A tryptophan offers a binder the largest aromatic surface of any amino acid, and one lay on a β-strand at the site studied here. The target was a chromo domain-containing protein from the Fusarium sambucinum species complex, and the binder was a 124-residue nanobody.

Target sequence: MANRNHTAYFYEPGQGPRPYMPFAGSNDSDVEIISHCINRTDCTVEMWVTWCNGSQTMLCSEYDVQTVKPNKVYEYWRNLGGRFSTTGLSMYHVFDIIDECRSKYHVRWTGYDEDEATWESKVKIKRICPRAVLDWRYCKRETVSTLTNVV

Starting nanobody: QVQLVESGGSLVQPGGSLRLSCAASGRTINSLFMGWFRQAPGKEREFVAAIVPGSDYANYADSAKGRFTLSRDNTKNTVYLQMNSLKPDDTAVYYCAASELNYLPTYPEDYAYWGQGTQVTVSS

This is the structural model for those sequences.
């Protein structure tokens, strides 16, 4: 686990309207992350993204870029030698929940792929990121409904 | 809160080269879009180039592509516009500008900070 033994966990991200991301529909090969800005107050990252053969550019939160172009975020940090080594950020933000067991959620972190996901207490995740729990519950309902319909 | 001072404008022959400088004070240029505009007599101020915050990546107007190079020196808080293969149509007052927008600013109204301008004249 790249992130194991980090004890600094944190707040739910801001809840303002999400910006429109015109590059969401572009092929991955047309989208590049060219630089980033670090907000050390809340330990978040914003990314400068280009598309349309480099003719368009905008600043987006790392979280938002990861929702539409996850592999670009992972590649960006990999090319820089790792997110922690580049940013020094040791407080992590929940990206989503990818699995669960009785007392724990399997949590993917913003800026990190599934291979670096960690098992976290459900009590903790419900407190720090209730939105991820709600999204996960919705996803599970759809999965159960689909399996029921097939059977 | 950002002051911009251009320099380097002069008279040059067609085919010649010129480097414009824009020294900034008040804020680091690394956190801003830094751009160049130009205005020929009787024409509107037009976008030439802008460099993306935190990077060496620059966008160019079609008239500048392949001939002009925008660069940044963060240690001097200065941007440079290297202009090669100059043509009479490049004659204009060149303005340095800075923007805090979070997407590529290509219109003059997108820029909050401006220099006083430097004259470039390309004449045989």
């Amino acid at each position: 686990m790249a992130n194991r033994n980090h004890t600094a966990y944190f707040y739910e991200p801001g809840q303002g309207p999400r910006p429109y991301m015109p590059f969401a529909g572009s092929n991955d090969s047309d989208v590049e992350i060219i630089s980033h800005c670090i907000n050390r107050t809340d330990c978040t990252v914003e990314m400068w993204v280009t598309w349309c053969n480099g003719s368009q550019t905008m600043l987006c939160s790392e979280y938002d870029v990861q929702t539409v172009k996850p592999n670009k975020v992972y590649e960006y940090w990999r090319n820089l030698g790792g997110r922690f080594s580049t940013t020094g950020l040791s407080m992590y933000h929940v990206f989503d929940i990818i699995d669960e067991c009785r007392s724990k959620y399997h949590v993917r972190w913003t800026g990190y792929d599934e291979d670096e996901a960690t098992w976290e207490s459900k009590v903790k995740i419900k407190r720090i990121c209730p939105r991820a729990v709600l999204d996960w519950r919705y996803c599970k309902r759809e999965t159960v409904s689909t399996l029921t319909n097939v059977v | 809160q950002v002051q911009l001072v251009e320099s380097g404008g002069s008279l040059v022959q067609p085919g010649g080269s010129l480097r414009l400088s824009c020294a900034a004070s008040g804020r680091t240029i690394n956190s801003l879009f830094m751009g160049w505009f130009r205005q020929a007599p009787g024409k509107e101020r037009e976008f030439v180039a802008a460099i993306v915050p935190g990077s060496d990546y620059a966008n160019y107007a079609d008239s500048a592509k392949g001939r002009f190079t925008l660069s940044r020196d963060n240690t001097k808080n200065t941007v440079y516009l290297q202009m090669n293969s100059l043509k009479p149509d490049d004659t204009a007052v060149y303005y340095c500008a800075a923007s805090e927008l979070n997407y590529l600013p290509t219109y003059p109204e997108d820029y909050a900070y401006w220099g006083q301008g430097t004259q470039v004249t390309v004449s045989s």

Residues are numbered sequentially along each chain, not by an antibody scheme. The structures were modeled rather than measured, so every effect on binding is a prediction.

At the start, the target's Trp48 was met by the nanobody's Phe33, from the CDR1 loop, and by Val52 and Pro53, from CDR2. Tyr57 and Asn59, also in CDR2, hydrogen-bonded to the backbone of target Gly54. In CDR3, Asn102 and Leu104 made backbone-to-backbone hydrogen bonds with target Leu59 and Thr57, respectively. Each mutant was built from the best design so far and compared with it.

## Mutant 1: V52I

The V52I replacement gave a predicted loss. Val52 had packed against the target's Ile34, Trp48 and Thr57, whereas the isoleucine mutant could not be placed reliably on the target. Isoleucine is only one carbon larger, which suggests that this spot had little room to spare. Valine stayed.

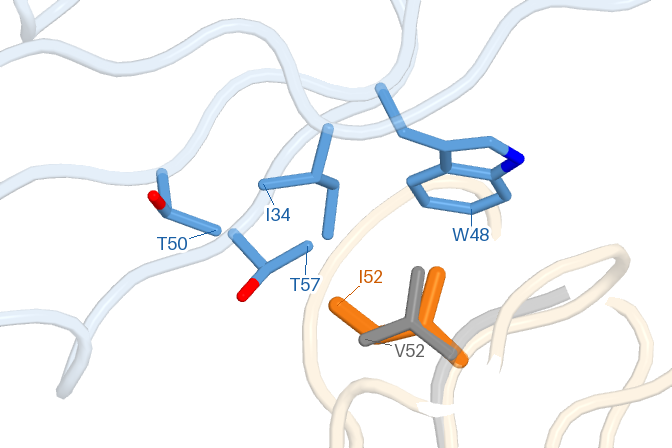
V52I beside target Ile34, Trp48, Thr50 and Thr57, with the old side chain gray, the new one orange and target residues blue. Throughout, dashed lines are the polar contacts of just the one model drawn; the description keeps to bonds found in a majority of the models.

## Mutant 2: S55D/Y57V

Combining S55D and Y57V in CDR2 brought a large predicted loss. The binder's Ser55 had only grazed target Ile34 and Ser35, but Tyr57 had rested on Ile34, Thr50 and Gly54 in addition to its hydrogen bond. No dependable binding mode emerged. Losing the tyrosine was a plausible cause, though the added negative charge could not be cleared.

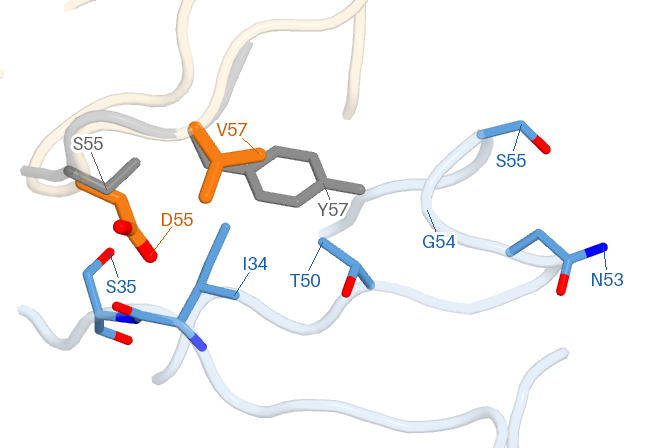
S55D/Y57V laid onto the earlier pose, near target Ile34, Ser35, Thr50 and Gly54.

## Mutant 3: Y57T

Made alone, Y57T led to a large predicted loss and left the arrangement of the complex uncertain. Threonine has a hydroxyl, but holds it close to the main chain. It probably could neither reach the backbone of target Gly54 nor cover Ile34 and Thr50 as the tyrosine ring had.

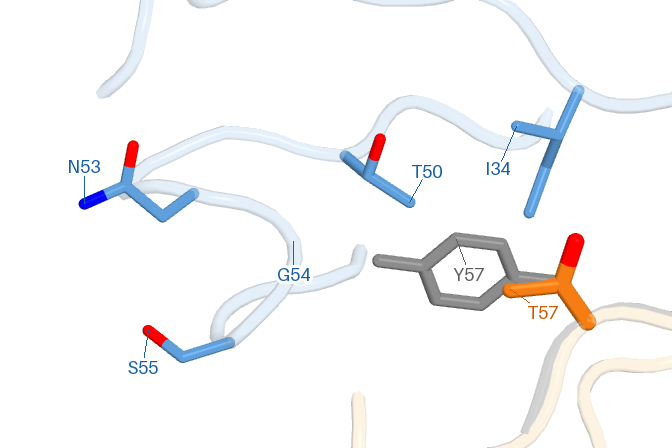
Y57T laid onto the earlier pose, near target Ile34, Thr50 and Gly54.

## Mutant 4: Y57M/Y103N

A large predicted loss followed Y57M/Y103N, which had no trustworthy fit to the target. Methionine is long and hydrophobic, but lacks the ring and hydroxyl that Tyr57 had presented. Tyr103, in CDR3, had only brushed target Trp48, Thr57 and Met58. With both tyrosines gone, the loss could not be assigned to either.

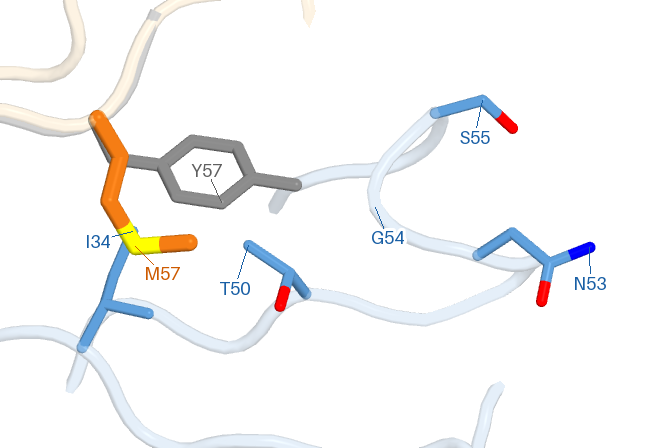
Y57M, from the double mutant, laid onto the earlier pose near target Ile34, Thr50 and Gly54.

## Mutant 5: V52T

V52T produced a predicted gain. Threonine has nearly the shape of valine, with a hydroxyl in place of one methyl group. It still packed on target Ile34 and Trp48, but no longer on Thr57, and it formed no new hydrogen bond across the interface. The contacts therefore did not explain the gain, although a small, partly polar side chain may have suited this spot. The mutant became the best design so far.

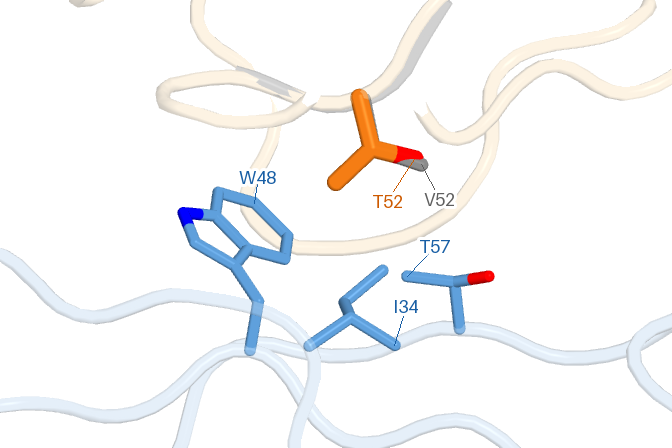
V52T among target Ile34, Trp48 and Thr57.

## Mutant 6: Y103N

On the Thr52 background, Y103N caused a large predicted loss. Tyr103 had been packing against target Met58 in this design, and with asparagine the nanobody had no well-defined placement. Aromatic rings pair well with methionine's polarizable side chain, and a short polar amide was probably a poor substitute. The tyrosine was retained.

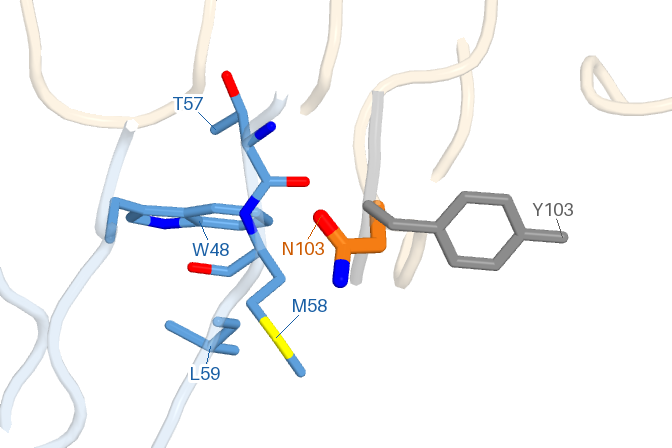
Y103N laid onto the earlier pose, near target Trp48, Thr57, Met58 and Leu59.

## Mutant 7: N102R

The CDR3 replacement N102R yielded a predicted gain. Asn102 had packed on target Leu59 and shared a backbone hydrogen bond with it. Arginine preserved both interactions and added a salt bridge to target Glu46. Its long aliphatic stem could lie against the leucine while its charged tip met the carboxylate, a likely source of the gain. Arg102 joined Thr52 in the best design so far.

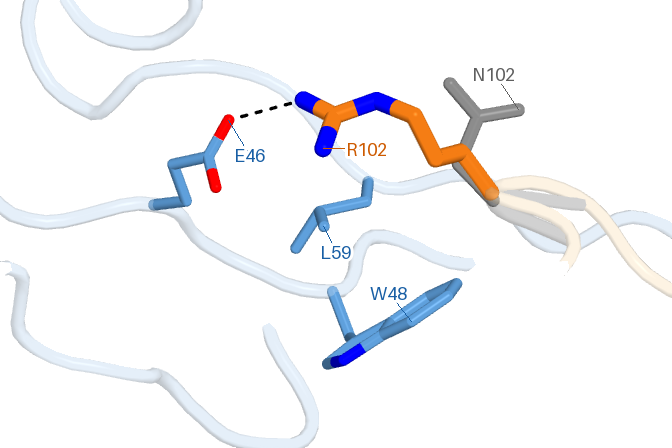
N102R with target Glu46, Trp48 and Leu59.

## Mutant 8: L104Y

For L104Y, also in CDR3, the result was a large predicted loss. Leucine and tyrosine made the same backbone hydrogen bond to target Thr57, so the contacts gave no explanation. The bulkier ring may have disturbed the loop's own packing. Leu104 remained.

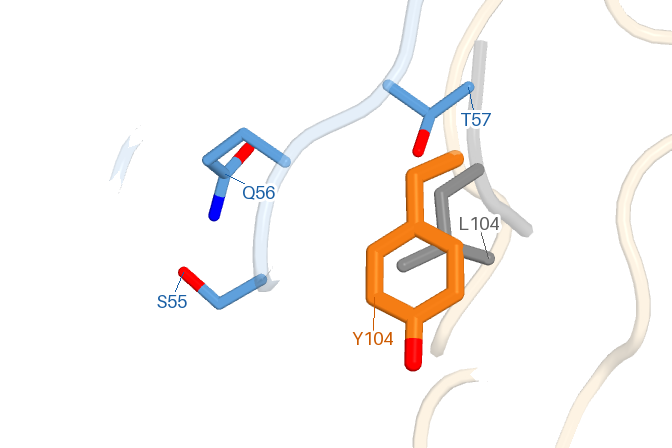
L104Y near target Ser55, Gln56 and Thr57.

## Mutant 9: R102K

R102K came out as a predicted loss. Lysine maintained the packing and backbone bond with target Leu59, but the salt bridge to Glu46 disappeared. Positive charge alone was evidently not enough. Arginine reaches farther and has a flat guanidinium group with several hydrogen-bond donors, which may have let it engage the glutamate.

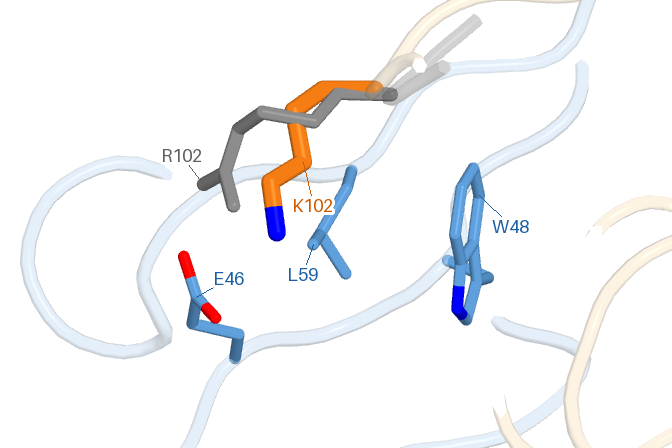
R102K with target Glu46, Trp48 and Leu59.

## Mutant 10: L101V/R102K

Together, L101V and R102K gave a large predicted loss. Lys102 again held on to target Leu59 without bridging to Glu46, and position 101 made only glancing contact with Trp48 as either leucine or valine. Binder Tyr103, however, lost its packing on target Met58. Since R102K alone had cost less, the valine probably added to the damage, perhaps by shifting CDR3.

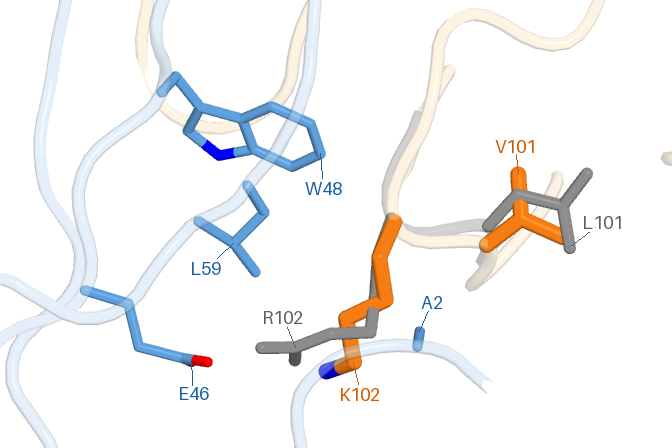
L101V/R102K with target Glu46, Trp48 and Leu59.

## Mutant 11: Y57D

Y57D incurred a large predicted loss, and no convincing complex was modeled. Aspartate put a short, charged side chain where a ring had covered target Ile34 and Thr50. Ordinarily unable to donate a hydrogen bond, it was also an unlikely stand-in for the tyrosine hydroxyl at target Gly54.

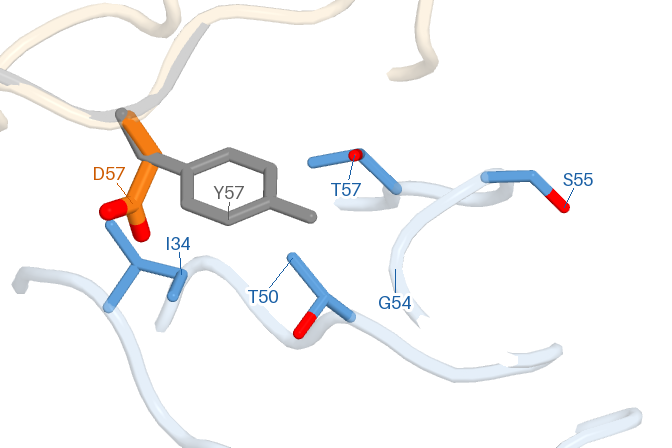
Y57D laid onto the earlier pose, near target Ile34, Thr50 and Gly54.

## Mutant 12: Y103F

With Y103F, predicted binding was essentially unchanged. Phenylalanine packed on target Met58 just as tyrosine had. Set beside the asparagine mutant, this suggested that the ring mattered at position 103 and the hydroxyl was dispensable. The best design so far kept its tyrosine.

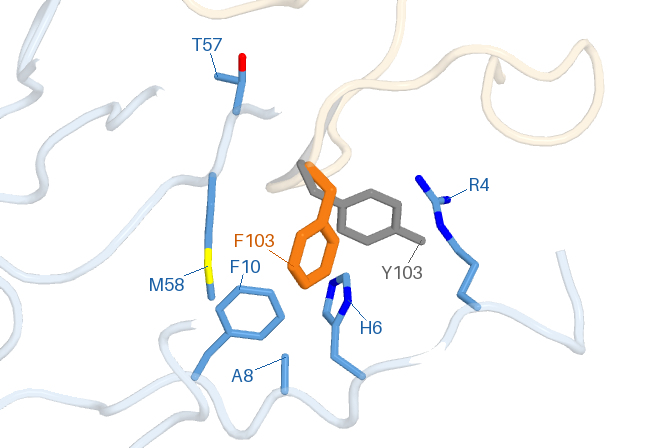
Y103F near target Thr57 and Met58, with the old binder laid onto the new pose.

## Mutant 13: T52V

Restoring valine through T52V resulted in a predicted loss. In the Arg102 design, Thr52 packed only on target Trp48, while valine reached Ile34 and Thr57 as well. Threonine was thus preferred on two backgrounds despite touching less of the target, a preference the contacts could not account for. Thr52 was kept.

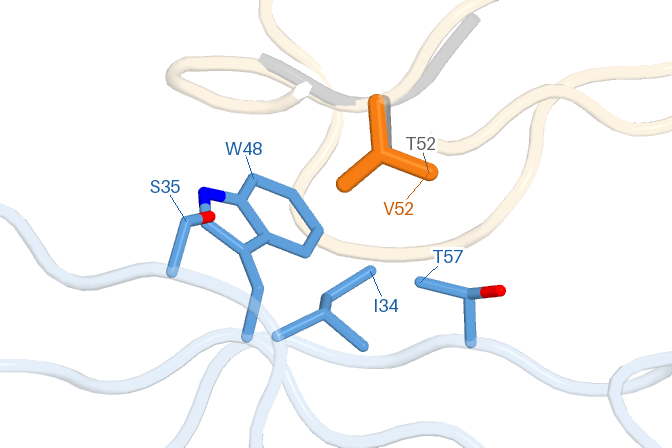
T52V among target Ile34, Ser35, Trp48 and Thr57.

## Mutant 14: P53Y

A predicted loss accompanied P53Y. Pro53 had packed on target Trp48 and hydrogen-bonded through its backbone to Ser35. Tyrosine packed on Trp48 and Leu59, and its backbone bonded to Trp48 instead. Meanwhile, binder Asn59 gained hydrogen bonds to target Thr57 and the backbone of target Ser55. These additions may not have made up for losing the Ser35 bond and the rigidity that proline lent CDR2.

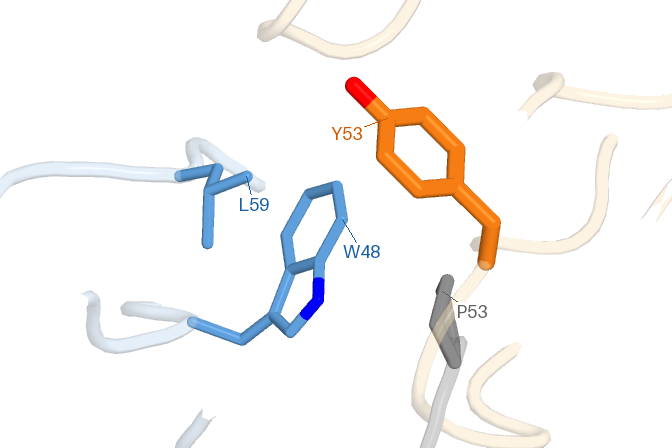
P53Y beside target Trp48 and Leu59.

## Mutant 15: F33L

In CDR1, F33L led to a large predicted loss. Phe33 had lain against target Trp48, and the leucine mutant's position on the target was unresolved. Leucine is hydrophobic too, but smaller and not flat, so the tryptophan appeared to need a broad aromatic partner.

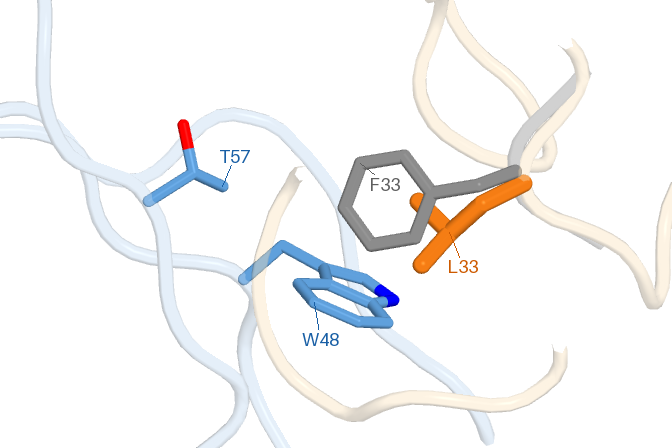
F33L laid onto the earlier pose, near target Trp48 and Thr57.

## Mutant 16: Y57L/N59D

The pair Y57L/N59D registered a large predicted loss, with no reliable binding geometry. It altered both side chains that had hydrogen-bonded to the backbone of target Gly54. Leucine has no hydroxyl, and aspartate lacks asparagine's amide donor. The result matched those of the other Tyr57 mutants, leaving the separate effect of N59D unknown.

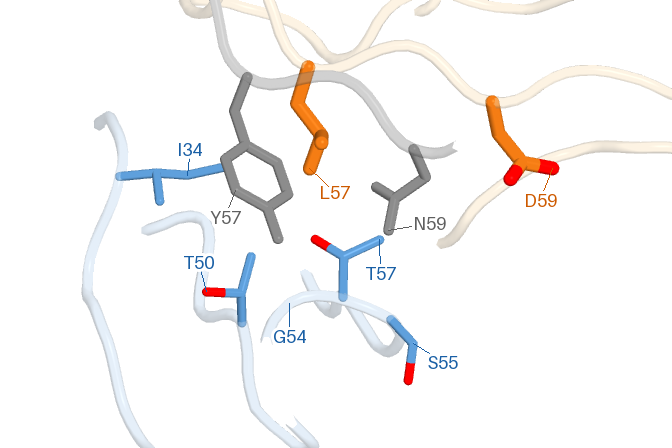
Y57L/N59D near target Ile34, Thr50, Gly54, Ser55 and Thr57.

## Mutant 17: R102L

R102L brought a large predicted loss. Leucine retained the packing and backbone hydrogen bond with target Leu59, but could form no salt bridge with Glu46. It fared worse than lysine, suggesting that a purely hydrophobic side chain was especially ill suited to a position near the glutamate. Arg102 stayed.

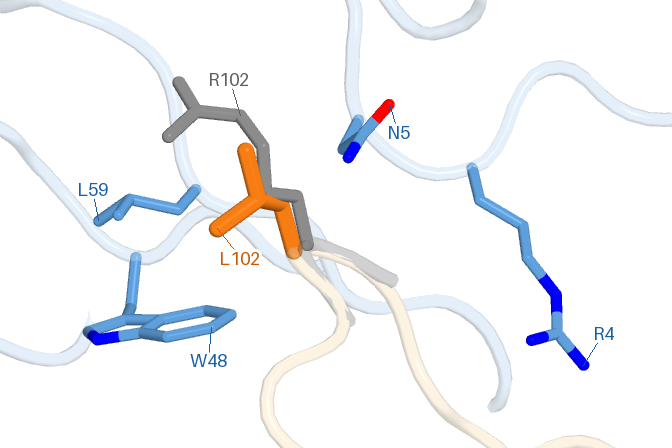
R102L near target Trp48 and Leu59, with the old binder laid onto the new pose.

## Mutant 18: F33W/G54Y

F33W/G54Y gave a predicted gain. Trp33 kept the contact that phenylalanine had made with target Trp48 and extended it to Thr57. In CDR2, the binder's Gly54 had scarcely reached target Ser35, whereas Tyr54 packed on Cys37. Both larger rings covered additional target surface, but neither replacement was tried alone, so the credit could not be divided. Both were carried forward.

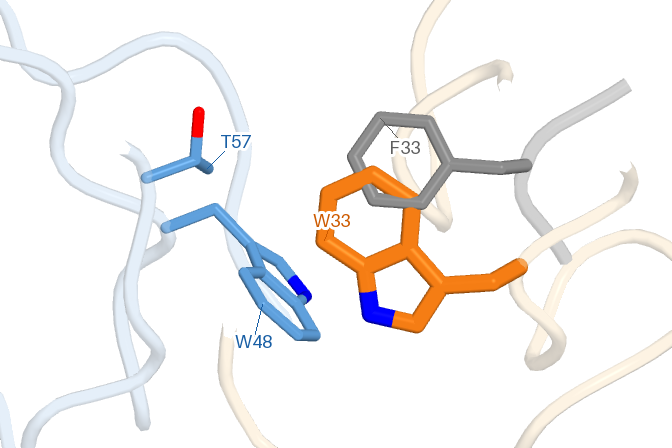
F33W, from the double mutant, against target Trp48 and Thr57.

## What the target favored

The best design overall carried F33W/V52T/G54Y/N102R. It showed a large predicted gain over the starting nanobody, and its interface was modeled with confidence.

Final nanobody: QVQLVESGGSLVQPGGSLRLSCAASGRTINSLWMGWFRQAPGKEREFVAAITPYSDYANYADSAKGRFTLSRDNTKNTVYLQMNSLKPDDTAVYYCAASELRYLPTYPEDYAYWGQGTQVTVSS

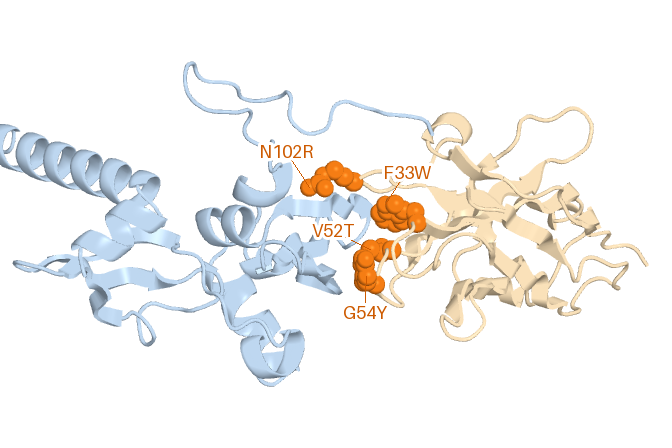
The final complex, with the target pale blue, the binder pale orange and side chains that differ from the start shown as orange spheres.

Around target Trp48, the predictions favored an aromatic ring at binder position 33, a small threonine at 52 and proline at 53. Tryptophan at 33 was favored jointly with tyrosine at 54, which reached target Cys37. Binder Tyr57 covered target Ile34 and Thr50 and, together with Asn59, hydrogen-bonded to the backbone of target Gly54.

Along the target strand from Thr57 to Leu59, the preferred CDR3 made backbone hydrogen bonds through positions 102 and 104. It supplied arginine at 102 for target Glu46, tyrosine or phenylalanine at 103 for target Met58, and leucine at 104.

The predictions argued against giving up the rings at 33, 57 or 103, adding bulk at 52, 53 or 104, and exchanging Arg102 for lysine or leucine. Shortening Leu101 also appeared unfavorable, though it was tried only alongside Lys102. Extra contacts alone did not ensure a predicted gain, and the modeled site favored aromatic cover, backbone hydrogen bonds and a well-placed arginine.